# Mutating a minibinder against DNA-deoxyinosine glycosylase

The target is a bacterial DNA-deoxyinosine glycosylase.

Target sequence: MESSRLTGLAPIVGKNMRTLVLGSMPGALSLDRGQYYAHPNNRFWPLVEMLFGIPSRLPYAERVVALNAAGVGLWDVIASCERTGSLDSAIIKSTEAYNDLGRLIGEHPELRAICFNGAKAHGAFMRGLAPSLERISPGRLRFVPLPSTSPANASFTLERLALAWSILAIGS

Starting binder sequence: MKNVVETMKALVDAYGKVGLKSKEEAKDFVRKRLKDKGLEPISDEEFEDYLEVYEQRPDVYQDLREN

Here is the predicted structure of the unmutated complex.
């Protein structure tokens, strides 16, 4: 059985980032396009439109500039991993390498919250990274687990996602 | 569901800097805030949805309150 190495996307950050949104690892379409949350059924960009008024039909580059201007950055917990075959879900957990979130957080003293898009991202962060972050930013960061915007999270409608995710817009 | 950000901001203000103590007072406050801004009113059912989210996350919403 052959495996291939996946490398995640570069962080999308701005000068005055108050909130960082972390996923676990981009899906296949997102990696293919080099764009966060590129799958047409992912509710992330429609959600951003509801919360910030950033039209989801804008070109991707314009959406990320506007999101950064609103104080929201994007990254993922996992920097690279291997998967077997071509299936998006076949990630080999023992091969996961983490992004250097400690360094990013240190570079952005204005950061007040890390929001996790889904339980996988939250779990990986808390197991691998949270203990070391206390020394860098003790007590200043909120860690906010949020329901996944993935279409696989069928129990959350766009309306219920907007309620849970509204913290992104209220805090900025 | 419309005006999610404005409605949640009003709810946070109601219990925070305004210091209201009852659900009915908070609901009246939120409705007045929306009406004063020319926004559509919320139903009793919608208000309960906002309140549920607010009450489940005190670690989030208490930090956003004044005083």
């Amino acid at each position: 059985m052959e495996s291939s190495r996946l490398t995640g996307l570069a962080p999308i950050v701005g000068k005055n980032m108050r909130t960082l949104v972390l996923g676990s690892m981009p899906g296949a379409l997102s990696l293919d396009r080099g764009q966060y949350y590129a799958h047409p059924n992912n509710r992330f960009w429609p959600l951003v439109e509801m919360l910030f008024g950033i039209p989801s039909r804008l070109p991707y580059a314009e959406r990320v500039v506007a999101l950064n201007a609103a104080g929201v950055g994007l990254w993922d917990v996992i920097a690279s991993c291997e998967r077997t075959g071509s299936l998006d879900s076949a990630i080999i957990k023992s091969t996961e390498a983490y992004n250097d979130l400690g360094r990013l957080i240190g570079e952005h003293p204005e950061l007040r919250a890390i929001c996790f898009n889904g339980a996988k991202a939250h779990g990986a962060f808390m197991r691998g990274l949270a203990p070391s972050l206390e020394r860098i930013s003790p007590g200043r960061l909120r860690f906010v687990p949020l329901p996944s915007t993935s279409p696989a999270n069928a129990s959350f409608t766009l309306e219920r996602l907007a309620l849970a995710w509204s913290i992104l817009a209220i805090g900025s | 569901m419309k005006n999610v950000v404005e409605t949640m901001k009003a709810l946070v203000d109601a219990y925070g800097k305004v210091g209201l103590k009852s659900k009915e007072e908070a609901k009246d406050f939120v409705r007045k805030r929306l009406k004063d801004k020319g926004l559509e009113p919320i139903s009793d059912e919608e208000f309960e949805d906002y309140l549920e989210v607010y009450e489940q996350r005190p670690d989030v919403y208490q930090d956003l309150r004044e005083n």

All structures and binding effects here are computed by a model rather than measured.

## Step 1

In the starting binder, the first baseline, Met1 rests against target Glu159 and Leu163, and Tyr50 in helix 3 also meets that leucine. What happens with lysine in place of Met1 and glutamine in place of Tyr50?

Result: The pair is predicted to be deleterious, and the baseline stays. No reliable bound arrangement emerges. More polar side chains may cover target Leu163 poorly, though neither mutation is tested alone.

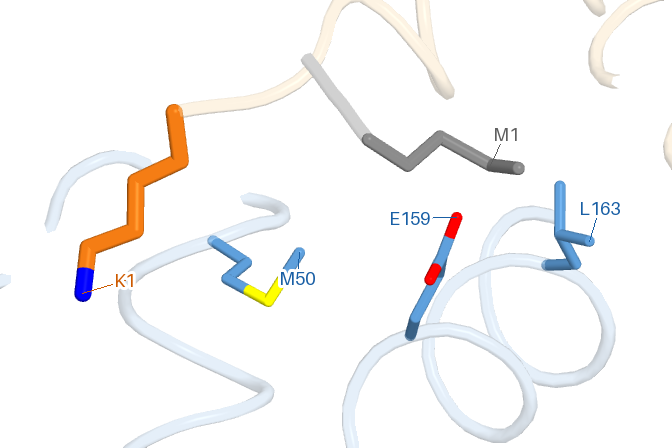
Lysine (orange) in place of binder Met1 (gray), overlaid on the earlier pose with target Met50, Glu159 and Leu163 (blue). In every panel, a dashed line is a polar contact in that particular model; a bond that most other predictions lack is treated as absent in the text.

## Step 2

Binder Met8, in helix 1, lies against target Ile170. What is the effect of alanine in place of Met8?

Result: The mutation is computed to be strongly unfavorable and is dropped. The binder cannot be placed with confidence, probably because alanine's methyl group is too short to reach the hydrophobic surface that methionine covers.

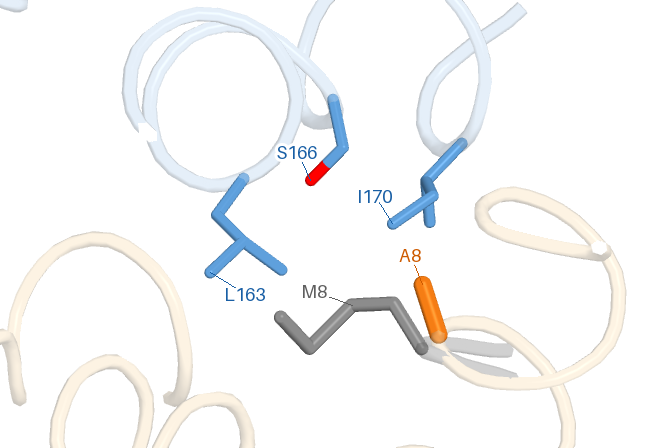
Alanine in place of binder Met8, overlaid on the earlier pose with target Leu163, Ser166 and Ile170.

## Step 3

Binder Met1 contacts target Glu159 and Leu163, while Val5 in helix 1 sits against target Leu51 and Ala169. How do leucine in place of Met1 and alanine in place of Val5 fare?

Result: They are predicted to be deleterious, and neither is kept. Leucine retains methionine's partners and adds a backbone hydrogen bond to target Glu159, but alanine only grazes the target. Looser packing there may be responsible, although other contacts also shift.

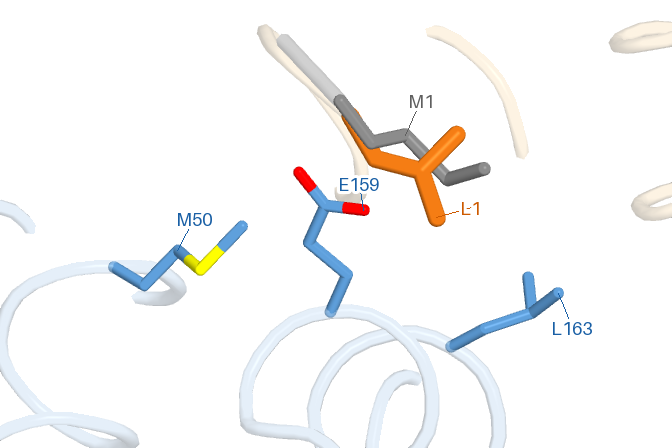
Leucine in place of binder Met1, with target Met50, Glu159 and Leu163.

## Step 4

Binder Asp49, in helix 3, only brushes target Leu163. What follows from serine in place of Asp49?

Result: The mutation is predicted to be beneficial and joins the baseline. Serine touches the leucine just as lightly, so the contacts do not explain the gain. Removing a charge beside a hydrophobic patch is one possible reason.

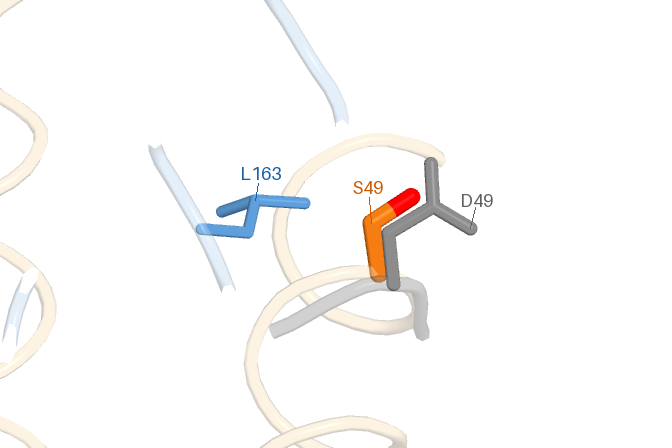
Serine in place of binder Asp49, with target Leu163.

## Step 5

Binder Tyr50 leans on target Leu163. How does methionine in place of Tyr50 compare?

Result: It is computed to be unfavorable, so tyrosine stays. Methionine reaches the same leucine, but a flexible chain may cover it less effectively than a broad, rigid ring.

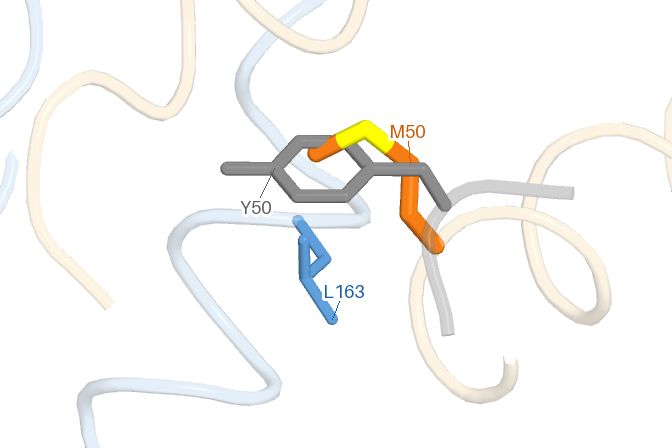
Methionine in place of binder Tyr50, with target Leu163.

## Step 6

Binder Met1 meets target Glu159 and Leu163, and Val53 in helix 3 shares that leucine. What comes of lysine in place of Met1 and isoleucine in place of Val53?

Result: The combination is predicted to be strongly deleterious and is discarded. Isoleucine still meets the leucine, while lysine finds no lasting partner. Lost methionine packing is a plausible cause, but isoleucine's extra bulk could contribute.

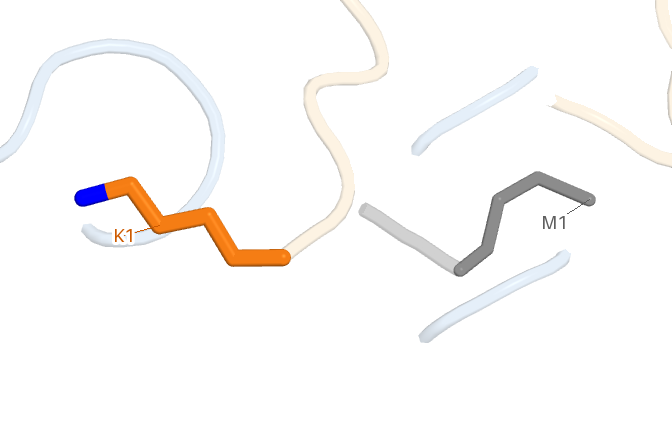
Lysine in place of binder Met1, with the old binder overlaid on the new pose.

## Step 7

In the baseline, binder Val60 in helix 4 touches target Val144 and Ile167. What does alanine in place of Val60 do?

Result: It is predicted to be neutral, and the baseline keeps valine. Alanine holds on to target Val144 only. Meanwhile, binder Tyr61 picks up target Ile167 and binder Asp63 forms a salt bridge with target Arg142, which may offset the loss.

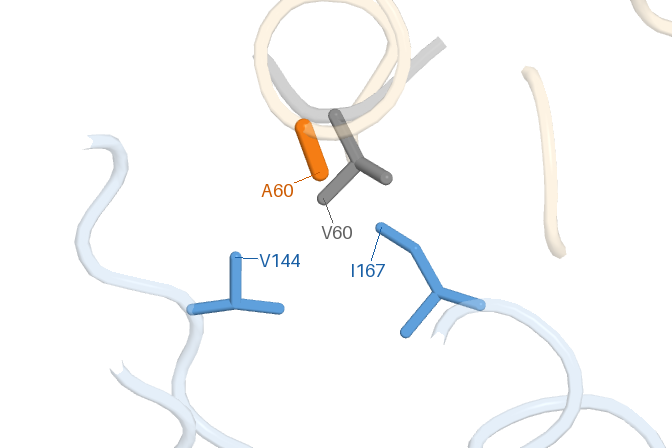
Alanine in place of binder Val60, with target Val144 and Ile167.

## Step 8

In helix 4, binder Tyr61 skims target Leu163 and Ser166, and binder Leu64 rests on target Ile167. What happens with lysine in place of Tyr61 and methionine in place of Leu64?

Result: The pair is computed to be strongly unfavorable, leaving the baseline unchanged. The model finds no dependable complex. The tyrosine ring may matter more than its light contacts suggest, though this step cannot separate the mutations.

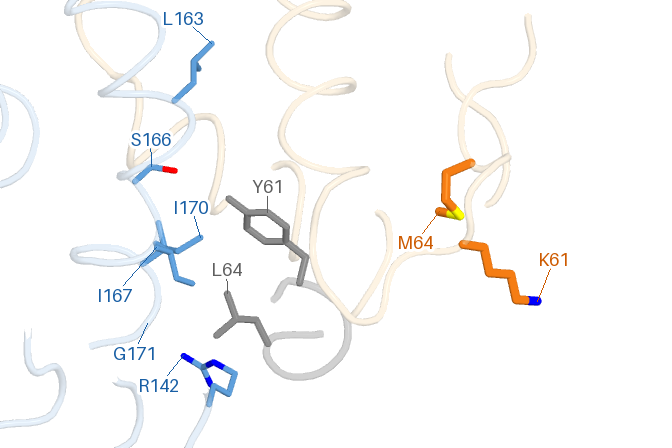
Lysine in place of binder Tyr61 and methionine in place of Leu64, overlaid on the earlier pose with target Arg142, Leu163, Ser166, Ile167 and Ile170.

## Step 9

Binder Val5 fits against target Leu51 and Ala169, while binder Tyr61 grazes target Leu163 and Ser166. How do leucine in place of Val5 and glutamine in place of Tyr61 fare?

Result: Together they are predicted to be strongly deleterious, and both are dropped. The binder's placement becomes uncertain. Crowding by leucine, loss of the aromatic ring, or both could be responsible.

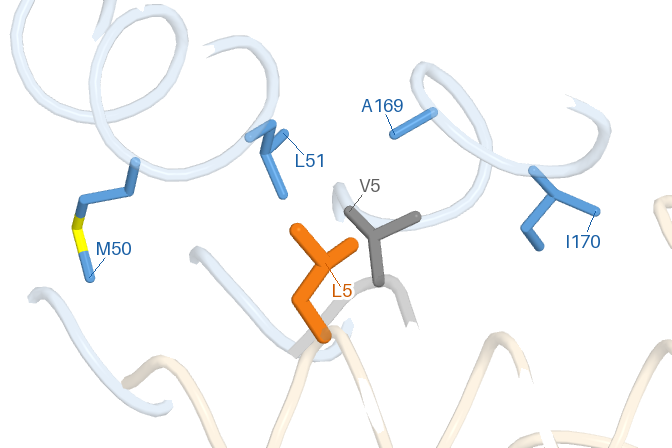
Leucine in place of binder Val5, with target Met50, Leu51, Ala169 and Ile170.

## Step 10

Binder Tyr50 contacts target Leu163, and Arg57, in a binder loop, hydrogen bonds to the backbone of target Pro145. What is the effect of histidine in place of Tyr50 and isoleucine in place of Arg57?

Result: This variant is computed to be strongly unfavorable and is set aside. Histidine keeps the leucine contact, but isoleucine, whose side chain cannot hydrogen bond, has no stable partner. The cost may come from the disengaged loop, the smaller and more polar ring, or both.

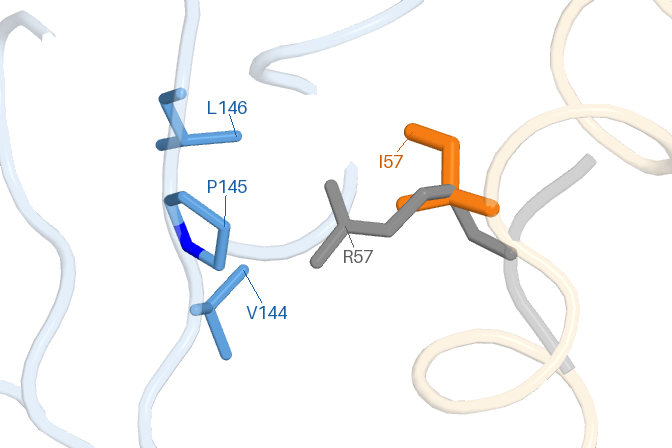
Isoleucine in place of binder Arg57, with target Val144, Pro145 and Leu146.

## Step 11

Binder Met1 and Val53 both touch target Leu163, with Met1 also reaching target Glu159. What follows from asparagine in place of Met1 and leucine in place of Val53?

Result: The pair is predicted to be strongly deleterious, so the baseline stands. Leucine keeps valine's partner, asparagine merely brushes target Met50, and binder Arg57 loses its hydrogen bond to target Pro145. As in step 6, a polar first residue accompanies a larger residue 53, and either could disturb the fit.

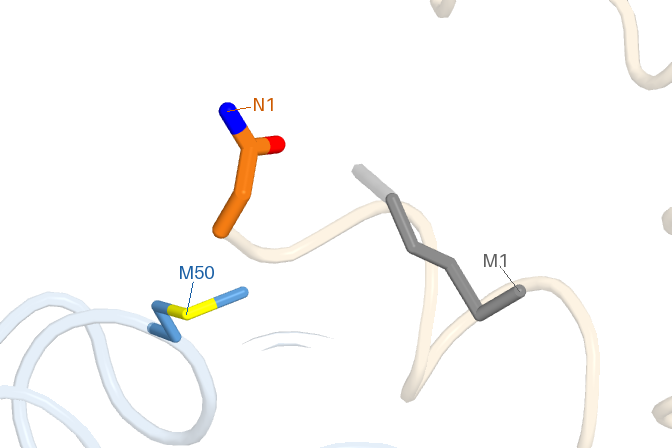
Asparagine in place of binder Met1 near target Met50, with the old binder overlaid on the new pose.

## Step 12

Binder Leu64 makes hydrophobic contact with target Ile167. What does lysine in place of Leu64 do?

Result: It is computed to be unfavorable, and leucine stays. Lysine only skims target Arg112 and Arg142, and the hydrogen bond from binder Arg57 moves to the backbone of target Phe143. Trading hydrophobic packing for a positive charge near arginines probably explains the penalty.

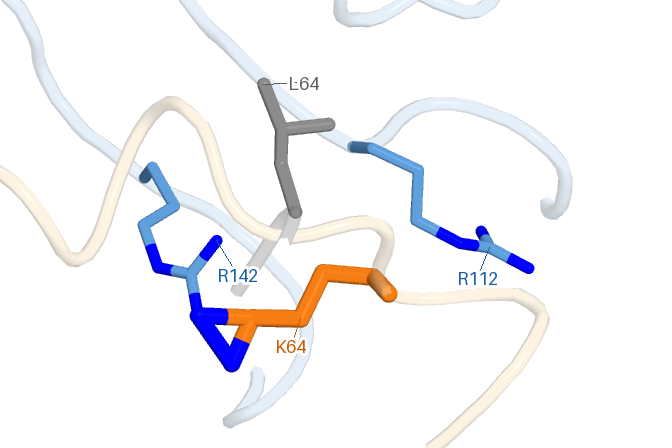
Lysine in place of binder Leu64 near target Arg112 and Arg142, with the old binder overlaid on the new pose.

## Step 13

Binder Ser49 lightly touches target Leu163, and binder Leu64 sits on target Ile167. How do threonine in place of Ser49 and lysine in place of Leu64 fare?

Result: They are predicted to be deleterious and are not carried forward. Threonine's contact remains slight, and lysine has no consistent partner, although binder Tyr61 gains contact with target Ile167. Given step 12, lysine could account for the outcome by itself.

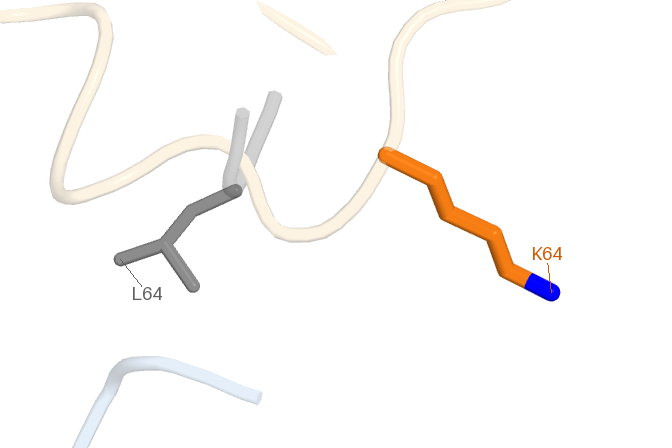
Lysine in place of binder Leu64, with the old binder overlaid on the new pose.

## Step 14

Binder Tyr61 makes only glancing contact with target Leu163 and Ser166. What happens with asparagine in place of Tyr61?

Result: The mutation is computed to be strongly unfavorable and is rejected. No trustworthy complex is obtained. The baseline's slight contacts do not explain so large an effect, but the ring may support the binder's shape or docking, which would also fit steps 8 and 9.

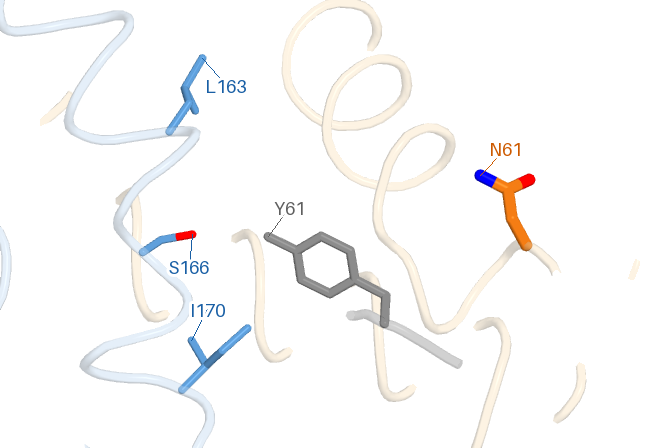
Asparagine in place of binder Tyr61, overlaid on the earlier pose with target Leu163, Ser166 and Ile170.

## Step 15

Binder Arg57 hydrogen bonds to the backbone of target Pro145, while binder Arg65 in helix 4 has no regular partner on the target. What comes of histidine in place of Arg57 and tyrosine in place of Arg65?

Result: The pair is predicted to be strongly beneficial, and both join Ser49 in the baseline. Histidine settles against target Val144 and tyrosine against target Ile170. Binder Val12 also reaches that isoleucine, binder Lys9 hydrogen bonds to the backbone of target Ser172, and binder Asp59 forms a salt bridge with target Arg142. Broader hydrophobic coverage and less positive charge near the target's arginines may both help, but neither mutation can be credited alone.

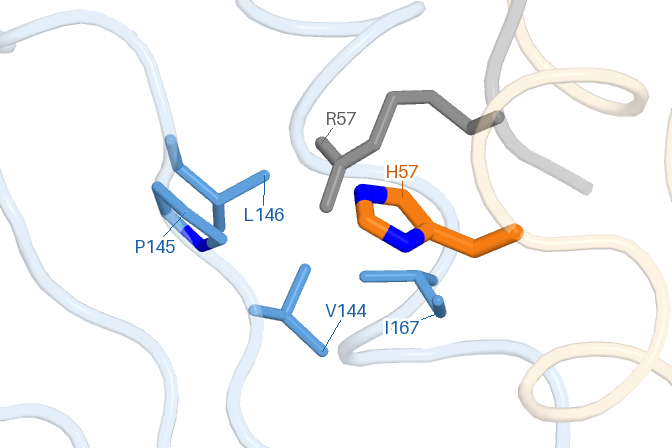
Histidine in place of binder Arg57, with target Val144, Pro145, Leu146 and Ile167.

## Step 16

In the new baseline, binder Tyr61 lies against target Ile167 and Ile170, and hydrogen bonds to target Ser166 and the Ile167 backbone. How does phenylalanine in place of Tyr61 compare?

Result: It is computed to be unfavorable, so tyrosine remains. Phenylalanine keeps both isoleucine contacts but lacks the hydroxyl group and loses the hydrogen bonds, suggesting that they contribute to predicted binding.

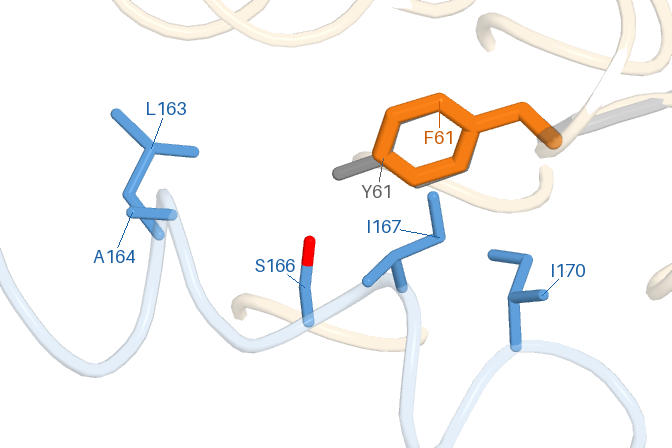
Phenylalanine in place of binder Tyr61, with target Leu163, Ala164, Ser166, Ile167 and Ile170.

## Step 17

Binder Tyr61 engages target Ser166, Ile167 and Ile170 through packing and hydrogen bonds. What is the effect of aspartate in place of Tyr61?

Result: Aspartate is predicted to be strongly deleterious and is not kept. It makes no sustained target contact, and neighboring interactions break, including the salt bridge from binder Asp59 to target Arg142. A short, charged side chain probably suits this hydrophobic surface poorly, and phenylalanine's milder penalty points to the value of the ring.

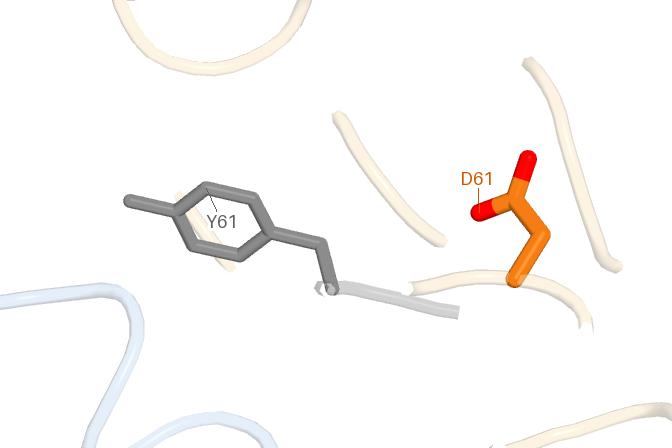
Aspartate in place of binder Tyr61, with the old binder overlaid on the new pose.

## The design and its target

The best design overall comes from step 15, with serine in place of Asp49, histidine in place of Arg57 and tyrosine in place of Arg65. Together these are computed to be strongly favorable relative to the start, and the interface is confidently predicted.

Final binder sequence: MKNVVETMKALVDAYGKVGLKSKEEAKDFVRKRLKDKGLEPISDEEFESYLEVYEQHPDVYQDLYEN

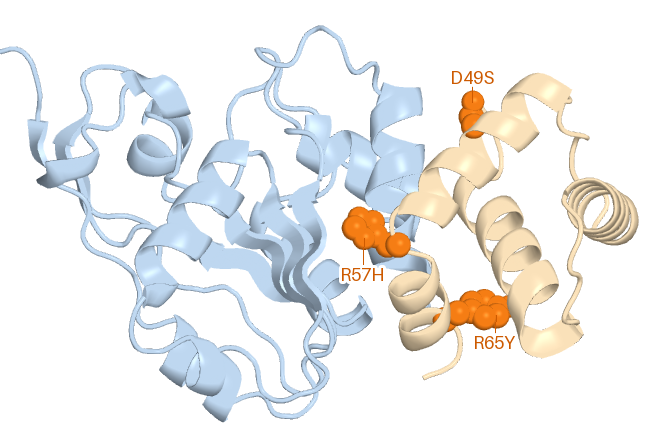
The final complex, with the target pale blue, the binder pale orange and side chains that differ from the start as orange spheres.

The predictions favor a binder that covers the target's helical ridge of Leu163, Ile167 and Ile170 with hydrophobic side chains. Single mutations support a long nonpolar side chain at binder position 8, tyrosine at 50, leucine at 64 and especially tyrosine at 61, where both ring and hydroxyl appear useful. Methionine at 1 and valines at 5 and 53 also seem preferred, on evidence from paired mutations only, while position 60 tolerates alanine.

Around this core, the predictions favor serine over aspartate at binder position 49, and histidine at 57 together with tyrosine at 65. In that design, binder Asp59 and Asp63 complement the charge of target Arg142. The modelled outcomes argue against shrinking binder residue 8, putting lysine at 64, or exchanging the ring at 61 for a polar or charged chain.